Client: My target is a bacterial addiction module toxin of the HicA family. The site is a largely helical surface where acidic and hydrophobic residues sit side by side.

The target sequence is MKPKKVIKVLERNGFIVHHTTGSHYILKKEKLRVTILYHNKDLKPGTLASIIKQAGLTVDEFLDLL

The starting antibody Fv is VH: QVQLVQSGAEVKKPGSSVKVSCKASGGIYSSNFFSWVRQAPGQGLEYLGWIYLTTGETKYNEKFKGRVTITADKSTSTAYMELSSLRSEDTAVYYCARNARDPNGFGGTFAYWGQGTMVTVSS VL: DVVMTQSPLSLPVTLGQPASISCRSSQSLVNLFGLQELYWFQQRPGQSPRRLIYKASNRDSGVPDRFSGSGSGTDFTLKISRVEAEDVGVYYCMQRAKHPKTFGQGTKLEIK

Backbone model:
């Protein structure tokens, strides 16, 4: 799962890309904030799980939104 | 505790439409997905699709795309399933179902089920 | 669509004896996190389905410990260690790994 696809799923869940700092994308929705290091490699499962949790989603919800 | 209460039984003629409602009440432990599943008399279970209340996004089983429309009213925690161009083979019990919202994210799907709504299509 | 094949379709069992229901999928049910997207439901006569097992082996709250799920990939099993009269009904497996979600044909459990 690459960062680009994760960002698209978060945008479908109402996040916006607020700004970038270097290679980091900062996404926001209401009071939630998610930081994603943008690269062309697959995210490790642990990193992906952390991003999902920061987004206020469960793993199951994220997988259904794919 | 989560409860899903569905609208009452309906008798419809071929070619018409039916709209079934599902109101969620109780606990905060269900996800914002409402799903629909049907069961023809004496037959197995068949998945129709879901709506995600947060964004209004829907996803349908392609078998029913074009005839099924799932909508929701977020303010009343109610989802609706409308099936158009009814045929006799659409006679079934229609269930709504919701996922568990487990803090660890592994609570899975279809943890909670409505009581079912019988829709009979006859000429 | 992923095809879910249950066996047997009819399962007469003597009270107090074990029962086993097989579910086979046409594709692997492993998700991105290594979990098995396989679910078991019980439908007692005249009732809505009730979830028993989620993610292949996790028993829901309130489900008796005589029910257990196992398996991985494409082969899954639901076991009842000692069948009781209240276990009569139809058991369905379901996959969530690939859209659309699909169910097995059902296994009707009856007391001999």
């Amino acid at each position: 799962m690459k960062p680009k696809k994760v960002i698209k799923v978060l945008e479908r869940n109402g996040f916006i890309v607020h700004h970038t700092t270097g290679s980091h994308y900062i996404l926001k929705k209401e009071k939630l904030r998610v930081t994603i290091l943008y690269h062309n490699k697959d995210l490790k499962p642990g990193t992906l799980a952390s991003i999902i949790k920061q987004a206020g989603l469960t793993v199951d919800e994220f997988l259904d939104l794919l | 505790q989560v409860q899903l209460v569905q609208s009452g039984a309906e008798v419809k003629k071929p070619g018409s439409s039916v709209k079934v409602s599902c109101k969620a009440s109780g606990g905060i432990y269900s996800s914002n997905f409402f799903s629909w599943v049907r069961q023809a008399p004496g037959q197995g279970l068949e998945y129709l699709g879901w709506i995600y209340l947060t964004t209004g996004e829907t996803k349908y089983n392609e078998k029913f795309k074009g005839r099924v429309t799932i909508t929701a009213d977020k303010s009343t925690s109610t989802a609706y399933m409308e099936l158009s161009s009814l045929r006799s083979e659409d006679t079934a019990v229609y269930y709504c179902a919701r996922n568990a919202r487990d803090p660890n994210g592994f609570g899975g799907t279809f943890a909670y089920w409505g009581q079912g709504t019988m829709v009979t299509v006859s000429s | 669509d992923v095809v879910m094949t249950q066996s047997p379709l009819s399962l007469p069992v003597t009270l107090g004896q074990p029962a086993s229901i097989s579910c086979r999928s046409s594709q692997s049910l492993v998700n991105l996190f290594g979990l098995q997207e396989l679910y078991w439901f019980q439908q007692r006569p005249g009732q809505s389905p009730r979830r028993l097992i989620y993610k292949a082996s996790n028993r829901d709250s309130g489900v008796p410990d005589r029910f257990s799920g196992s398996g991985s990939g494409t082969d899954f099993t639901l076991k009842i260690s000692r069948v009781e009269a209240e276990d009569v009904g139809v058991y369905y497996c379901m996959q969530r790994a690939k859209h659309p979600k699909t169910f097995g044909q059902g296994t009707k459990l009856e007391i001999k």

Consultant: Every structure and binding effect we discuss is computed, not measured. H: and L: mark the antibody's heavy and light chains, each numbered sequentially, and residues without a prefix belong to the target.

Client: What happens with asparagine in place of H:Phe33 and histidine in place of L:Arg96?

Consultant: Predicted affinity falls. H:Phe33 lies against Glu61, Asp64 and Leu65, whereas asparagine only grazes Glu61. Histidine still reaches Asp60 and hydrogen-bonds to Asp64, but lacks the arginine's salt bridges to both. Either loss could be responsible.

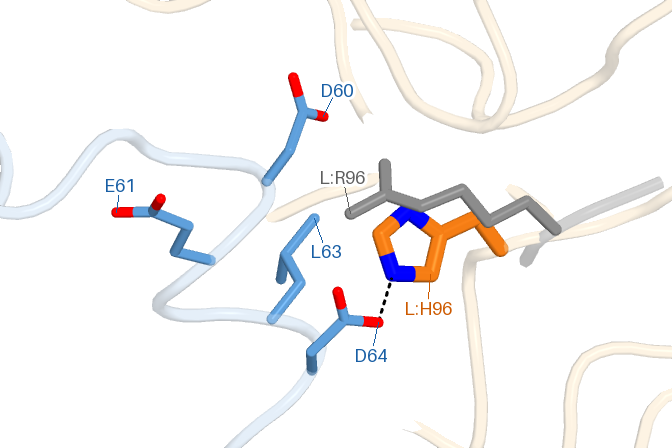
Histidine in place of L:Arg96 near Asp60 and Asp64, with the old side chain gray, the new one orange and target residues blue. In every panel, a dashed line is a polar contact in that particular model; the text counts only contacts that most of the models share.

Client: What about threonine in place of H:Ile28, asparagine in place of H:Tyr52, and aspartate in place of both L:Asn31 and L:Glu37?

Consultant: This variant scores about level with the start, which remains the current lead. H:Asn52 keeps the hydrogen bond to Asn13 but gives up the ring's packing against Asn13 and Leu65. L:Asp31 hardly reaches Leu63, L:Asp37 still puts negative charge beside Asp60, and H:Thr28 has no lasting contact.

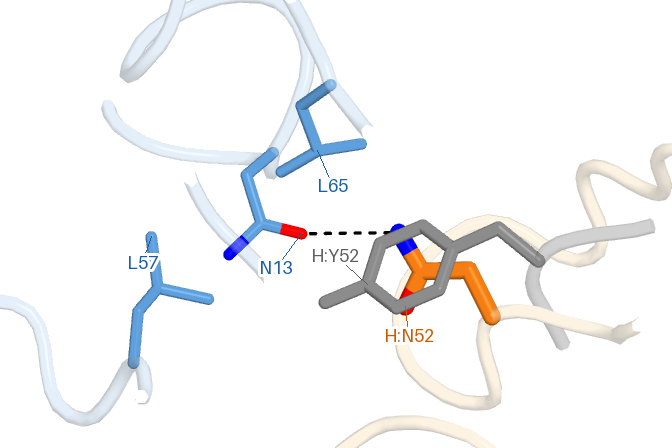
Asparagine in place of H:Tyr52, with Asn13 and Leu65.

Client: And leucine in place of L:Glu37?

Consultant: That is predicted to be damaging. The like charge beside Asp60 disappears, but leucine only brushes Leu63, and L:Asn31 and L:Leu32 lose their packing there. This CDR-L1 position may need a polar side chain.

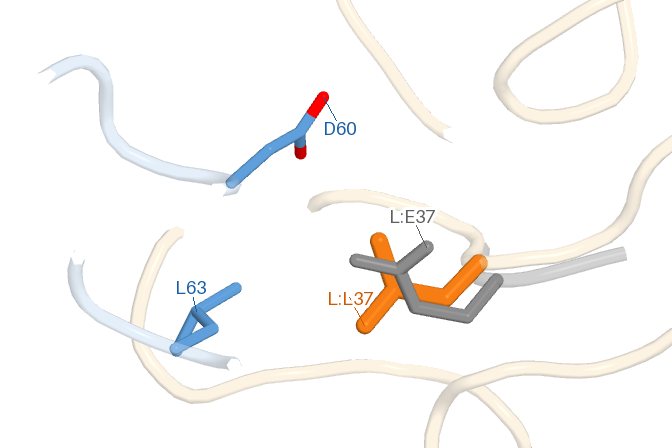
Leucine in place of L:Glu37, with Asp60 and Leu63.

Client: How do tyrosine in place of H:Lys59 and asparagine in place of H:Gly105 fare?

Consultant: They are predicted to be tolerated, without gain, and are not kept. H:Asn105 settles against Thr58 and Val59, which glycine only skims, while H:Tyr59 loses the lysine's faint touch on Leu66.

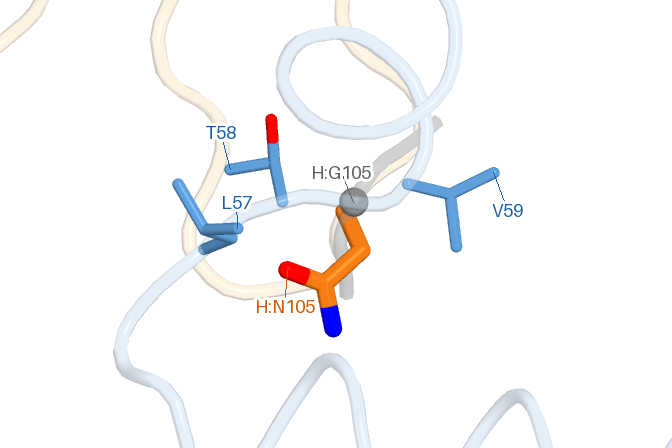
Asparagine in place of H:Gly105, with Thr58 and Val59.

Client: What does glutamine in place of H:Thr54 do?

Consultant: Predicted affinity is essentially unchanged, so the start stays. The longer side chain forms a hydrogen bond with Lys29, which threonine scarcely reaches, while H:Ser31 slips off Glu61.

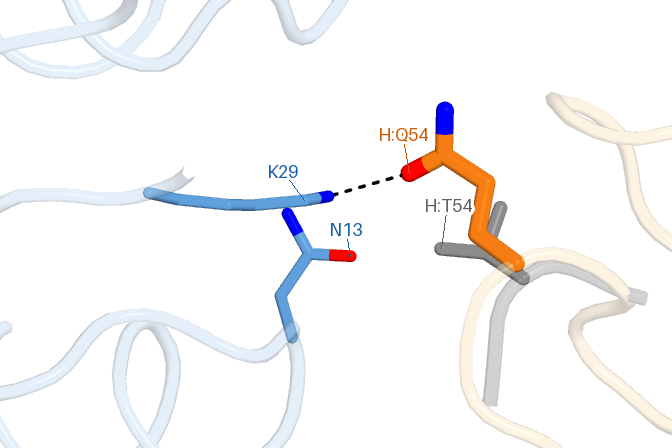
Glutamine in place of H:Thr54, with Asn13 and Lys29.

Client: And tyrosine in place of H:Glu57?

Consultant: Predicted affinity rises, and this becomes the current lead. In CDR-H2, glutamate's salt bridge to Arg12 gives way to a hydrogen bond and packing with the same residue, and H:Trp50 now meets Leu65. An aromatic ring along the arginine plausibly offers more than charge pairing alone.

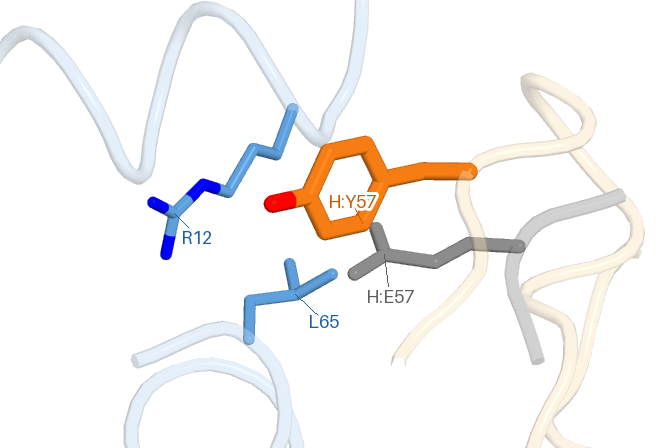
Tyrosine in place of H:Glu57, with Arg12 and Leu65.

Client: On that background, what about glutamine in place of H:Thr54?

Consultant: The predicted effect is again neutral, so threonine stays. The hydrogen bond to Lys29 forms, but H:Arg101 loses its salt bridge to Glu61, perhaps offsetting it.

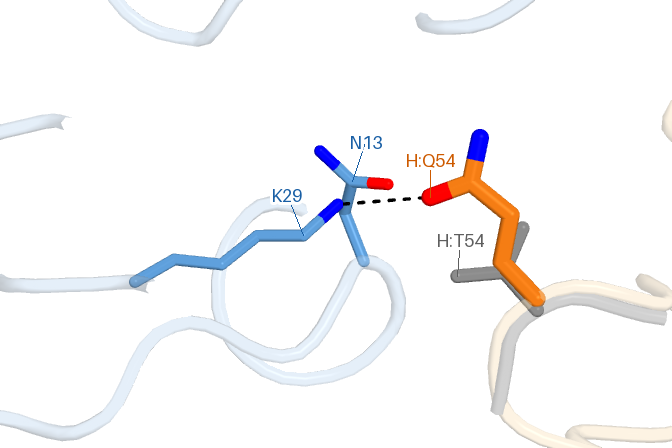
Glutamine in place of H:Thr54, with Asn13 and Lys29.

Client: Suppose we have isoleucine in place of H:Phe33 and glutamate in place of H:Tyr57?

Consultant: The pair scores below the current lead. Isoleucine holds Asp64 but not Glu61 or Leu65, and glutamate trades the hydrogen bond to Arg12 for a salt bridge. Undoing the tyrosine probably contributes, and the smaller footprint of H:Ile33 may too.

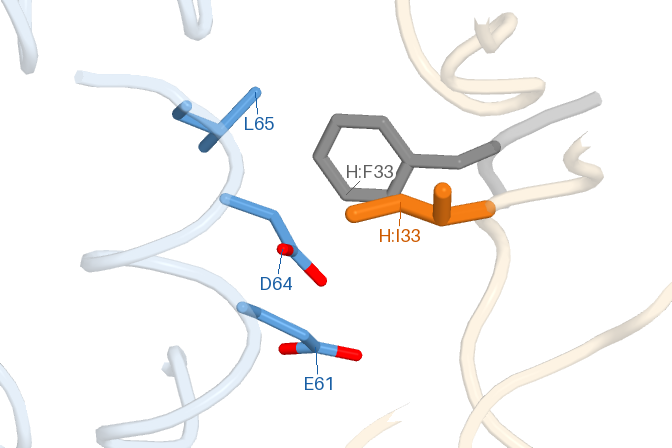
Isoleucine in place of H:Phe33, with Glu61, Asp64 and Leu65.

Client: What about asparagine in place of H:Ser31, glutamine in place of H:Thr54, histidine in place of L:Asn31 and isoleucine in place of L:Leu32?

Consultant: Together they are expected to enhance affinity, and all carry forward. Where leucine rests on Met1, L:Ile32 nestles against Leu48, Phe62 and Leu63, a hydrophobic patch that may suit its shape. H:Gln54 hydrogen-bonds to Lys29, L:His31 keeps the Leu63 contact, and H:Asn31, like serine, has no stable partner. No single substitution can take the credit.

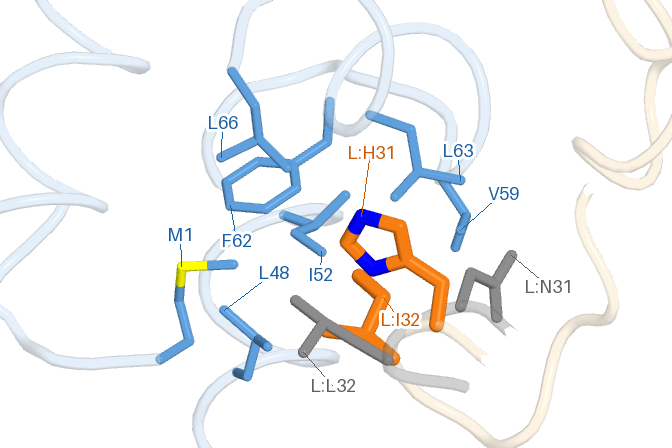
Isoleucine in place of L:Leu32 and histidine in place of L:Asn31, with Met1, Leu48, Phe62 and Leu63.

Client: And valine in place of H:Phe106 with proline in place of L:Arg96?

Consultant: This scores about the same as the current lead and is not adopted. The H:Phe106 backbone hydrogen bond to Asp60 goes, as do the arginine's salt bridges to Asp60 and Asp64. New contacts from H:Asn31 to Gly56 and Glu61 may compensate, though the contacts do not fully explain the tolerance.

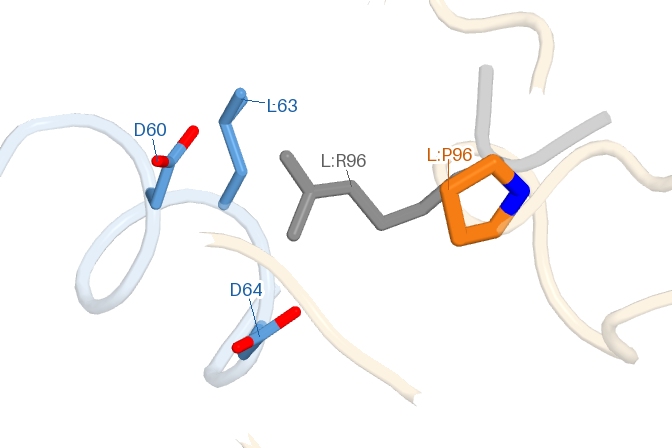
Proline in place of L:Arg96, with Asp60, Leu63 and Asp64.

Client: How about histidine in place of both H:Asn31 and H:Thr55, tyrosine in place of H:Phe33, and glycine in place of L:His31?

Consultant: The predicted effect is strongly negative. H:His31 gains a hydrogen bond to Glu61, and H:His55 bonds to Asn13 and Lys29. However, H:Tyr33 loses Asp64 and Leu65, L:Gly31 loses Leu63, and H:Gln54 releases Lys29. The added polar contacts apparently cannot replace the lost packing.

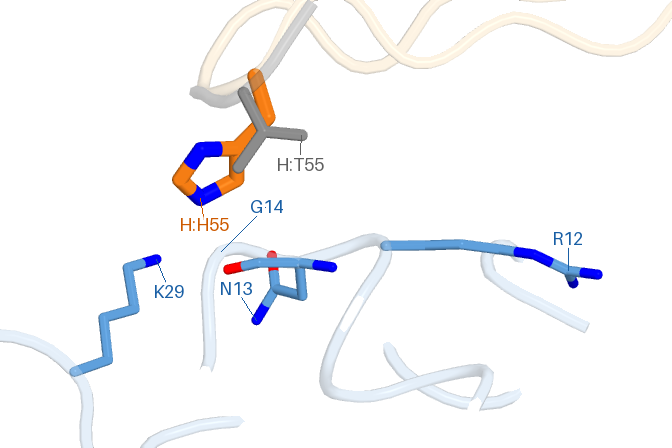
Histidine in place of H:Thr55, with Arg12, Asn13, Gly14 and Lys29.

Client: What of leucine in place of H:Phe110 and glutamine in place of L:Glu37?

Consultant: The pair is predicted to be advantageous and joins the current lead. Glutamine only grazes Leu63, but it removes the negative charge beside Asp60 while staying polar, which may distinguish it from leucine there. Neither H:Phe110 nor H:Leu110 steadily contacts the target, though an indirect contribution is possible. Elsewhere, H:Asn31 and H:Arg101 gain hydrogen bonds to the Gly56 backbone, while CDR-H3 loses some to Asp60 and Asp64.

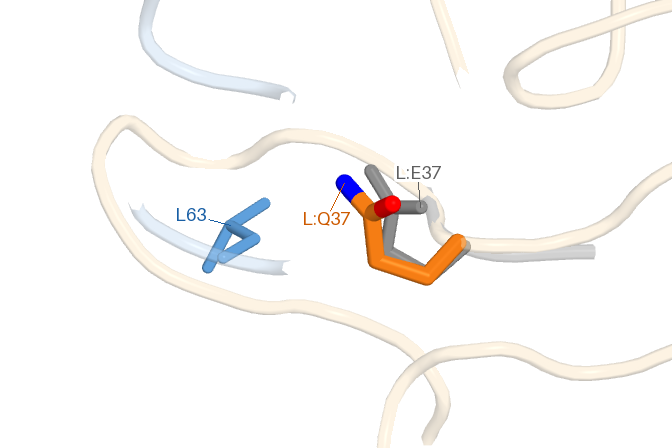
Glutamine in place of L:Glu37, with Leu63.

Client: And threonine back in place of H:Gln54?

Consultant: That is expected to reduce affinity. The Lys29 hydrogen bond goes, and H:Asn31 loses its bond to Gly56 and its packing against Glu61. Glutamine is neutral in the earlier backgrounds, so its value seems to depend on its surroundings.

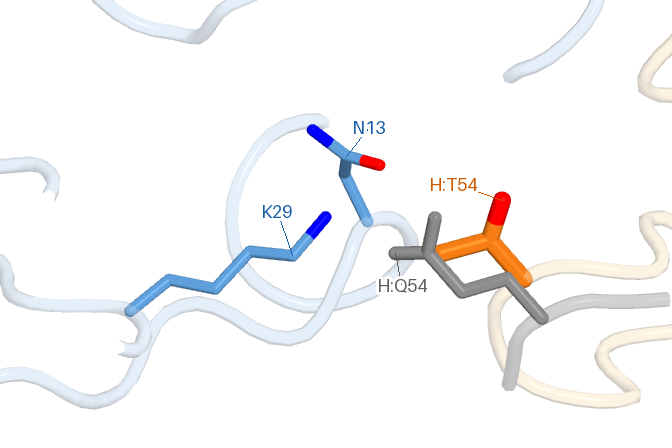
Threonine in place of H:Gln54, with Asn13 and Lys29.

Client: What about serine in place of both H:Phe33 and H:Arg101, isoleucine in place of H:Tyr52, and leucine in place of H:Tyr57?

Consultant: Predicted affinity falls sharply. H:Ser33 only skims Glu61 and Asp64, and H:Ser101 abandons Gly56, Thr58 and the Glu61 salt bridge. H:Ile52 shifts to Glu61 and H:Leu57 to Asn13 and Leu65, without the tyrosines' hydrogen bonds to Asn13 and Arg12. The blame cannot be apportioned.

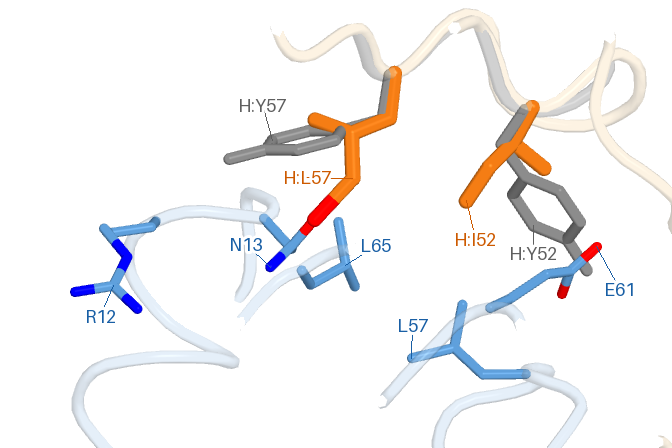
Isoleucine in place of H:Tyr52 and leucine in place of H:Tyr57 near Arg12, Asn13, Glu61 and Leu65, with the old binder overlaid on the new pose.

Client: And serine in place of H:Asn31 with glutamate in place of H:Tyr57?

Consultant: It scores far below the current lead. Serine lacks the asparagine's hydrogen bonds to Glu61 and the Gly56 backbone. Glutamate touches Arg12 with neither a hydrogen bond nor a salt bridge. Both reversions may contribute.

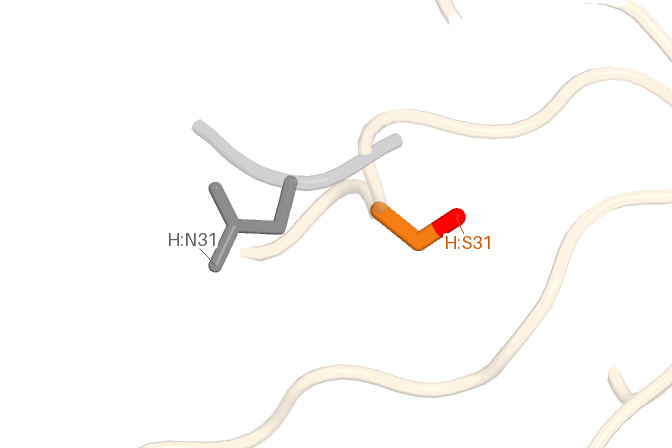
Serine in place of H:Asn31, with the old binder overlaid on the new pose.

Client: What does alanine in place of H:Tyr57 do?

Consultant: The predicted effect is negative. Alanine still touches Arg12 but cannot supply the side-chain hydrogen bond, suggesting that tyrosine's hydroxyl, its ring or both matter.

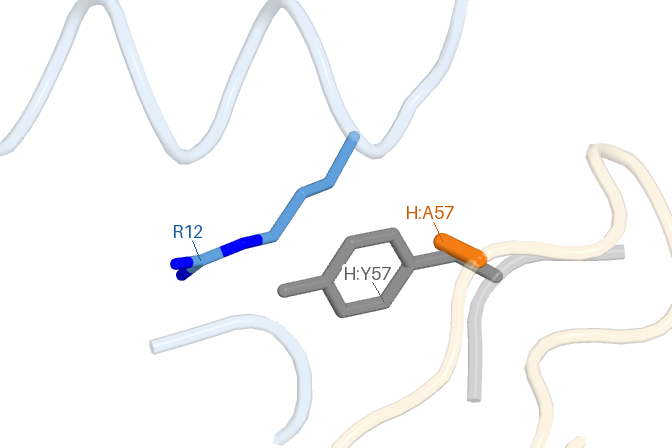
Alanine in place of H:Tyr57, with Arg12.

Client: Which design is best overall?

Consultant: The one carrying H:Asn31, H:Gln54, H:Tyr57, H:Leu110, L:His31, L:Ile32 and L:Gln37. It scores far above the start, and its interface is predicted with confidence.

Its sequence is VH: QVQLVQSGAEVKKPGSSVKVSCKASGGIYSNNFFSWVRQAPGQGLEYLGWIYLQTGYTKYNEKFKGRVTITADKSTSTAYMELSSLRSEDTAVYYCARNARDPNGFGGTLAYWGQGTMVTVSS VL: DVVMTQSPLSLPVTLGQPASISCRSSQSLVHIFGLQQLYWFQQRPGQSPRRLIYKASNRDSGVPDRFSGSGSGTDFTLKISRVEAEDVGVYYCMQRAKHPKTFGQGTKLEIK

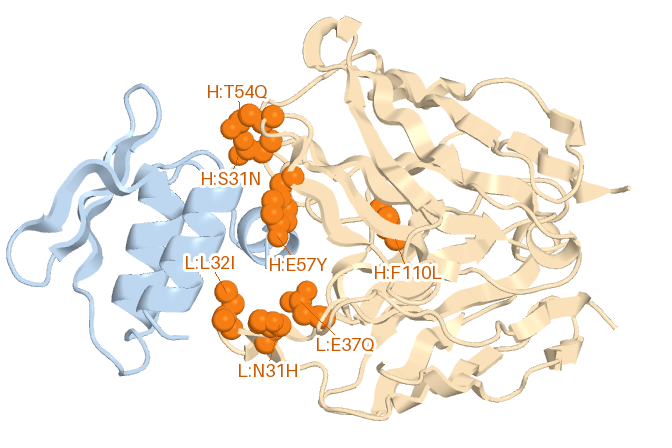
The whole final complex, with the target pale blue, the binder pale orange and side chains that differ from the start as orange spheres.

Client: So what does this target want from a binder?

Consultant: The predictions most directly favor H:Tyr57, an aromatic hydrogen-bonding partner for Arg12, and, in the final background, H:Gln54, a polar side chain long enough to reach Lys29.

On evidence from combined substitutions, they also favor the H:Phe33 ring across Glu61, Asp64 and Leu65, H:Asn31 and H:Arg101 bonding to Gly56 and Glu61, and neutral, polar L:Gln37. The hydrophobic patch around Leu48, Val59 and Leu63 is covered by L:His31, L:Ile32 and L:Phe33. Positive L:Lys55 and L:Arg96 complement Asp60, although the arginine is dispensable in one variant.

They argue against glutamate or alanine in place of H:Tyr57, leucine in place of L:Gln37, and replacing H:Phe33, since every variant lacking it scores lower, though always alongside other substitutions. An extra hydrogen bond does not by itself ensure higher predicted affinity.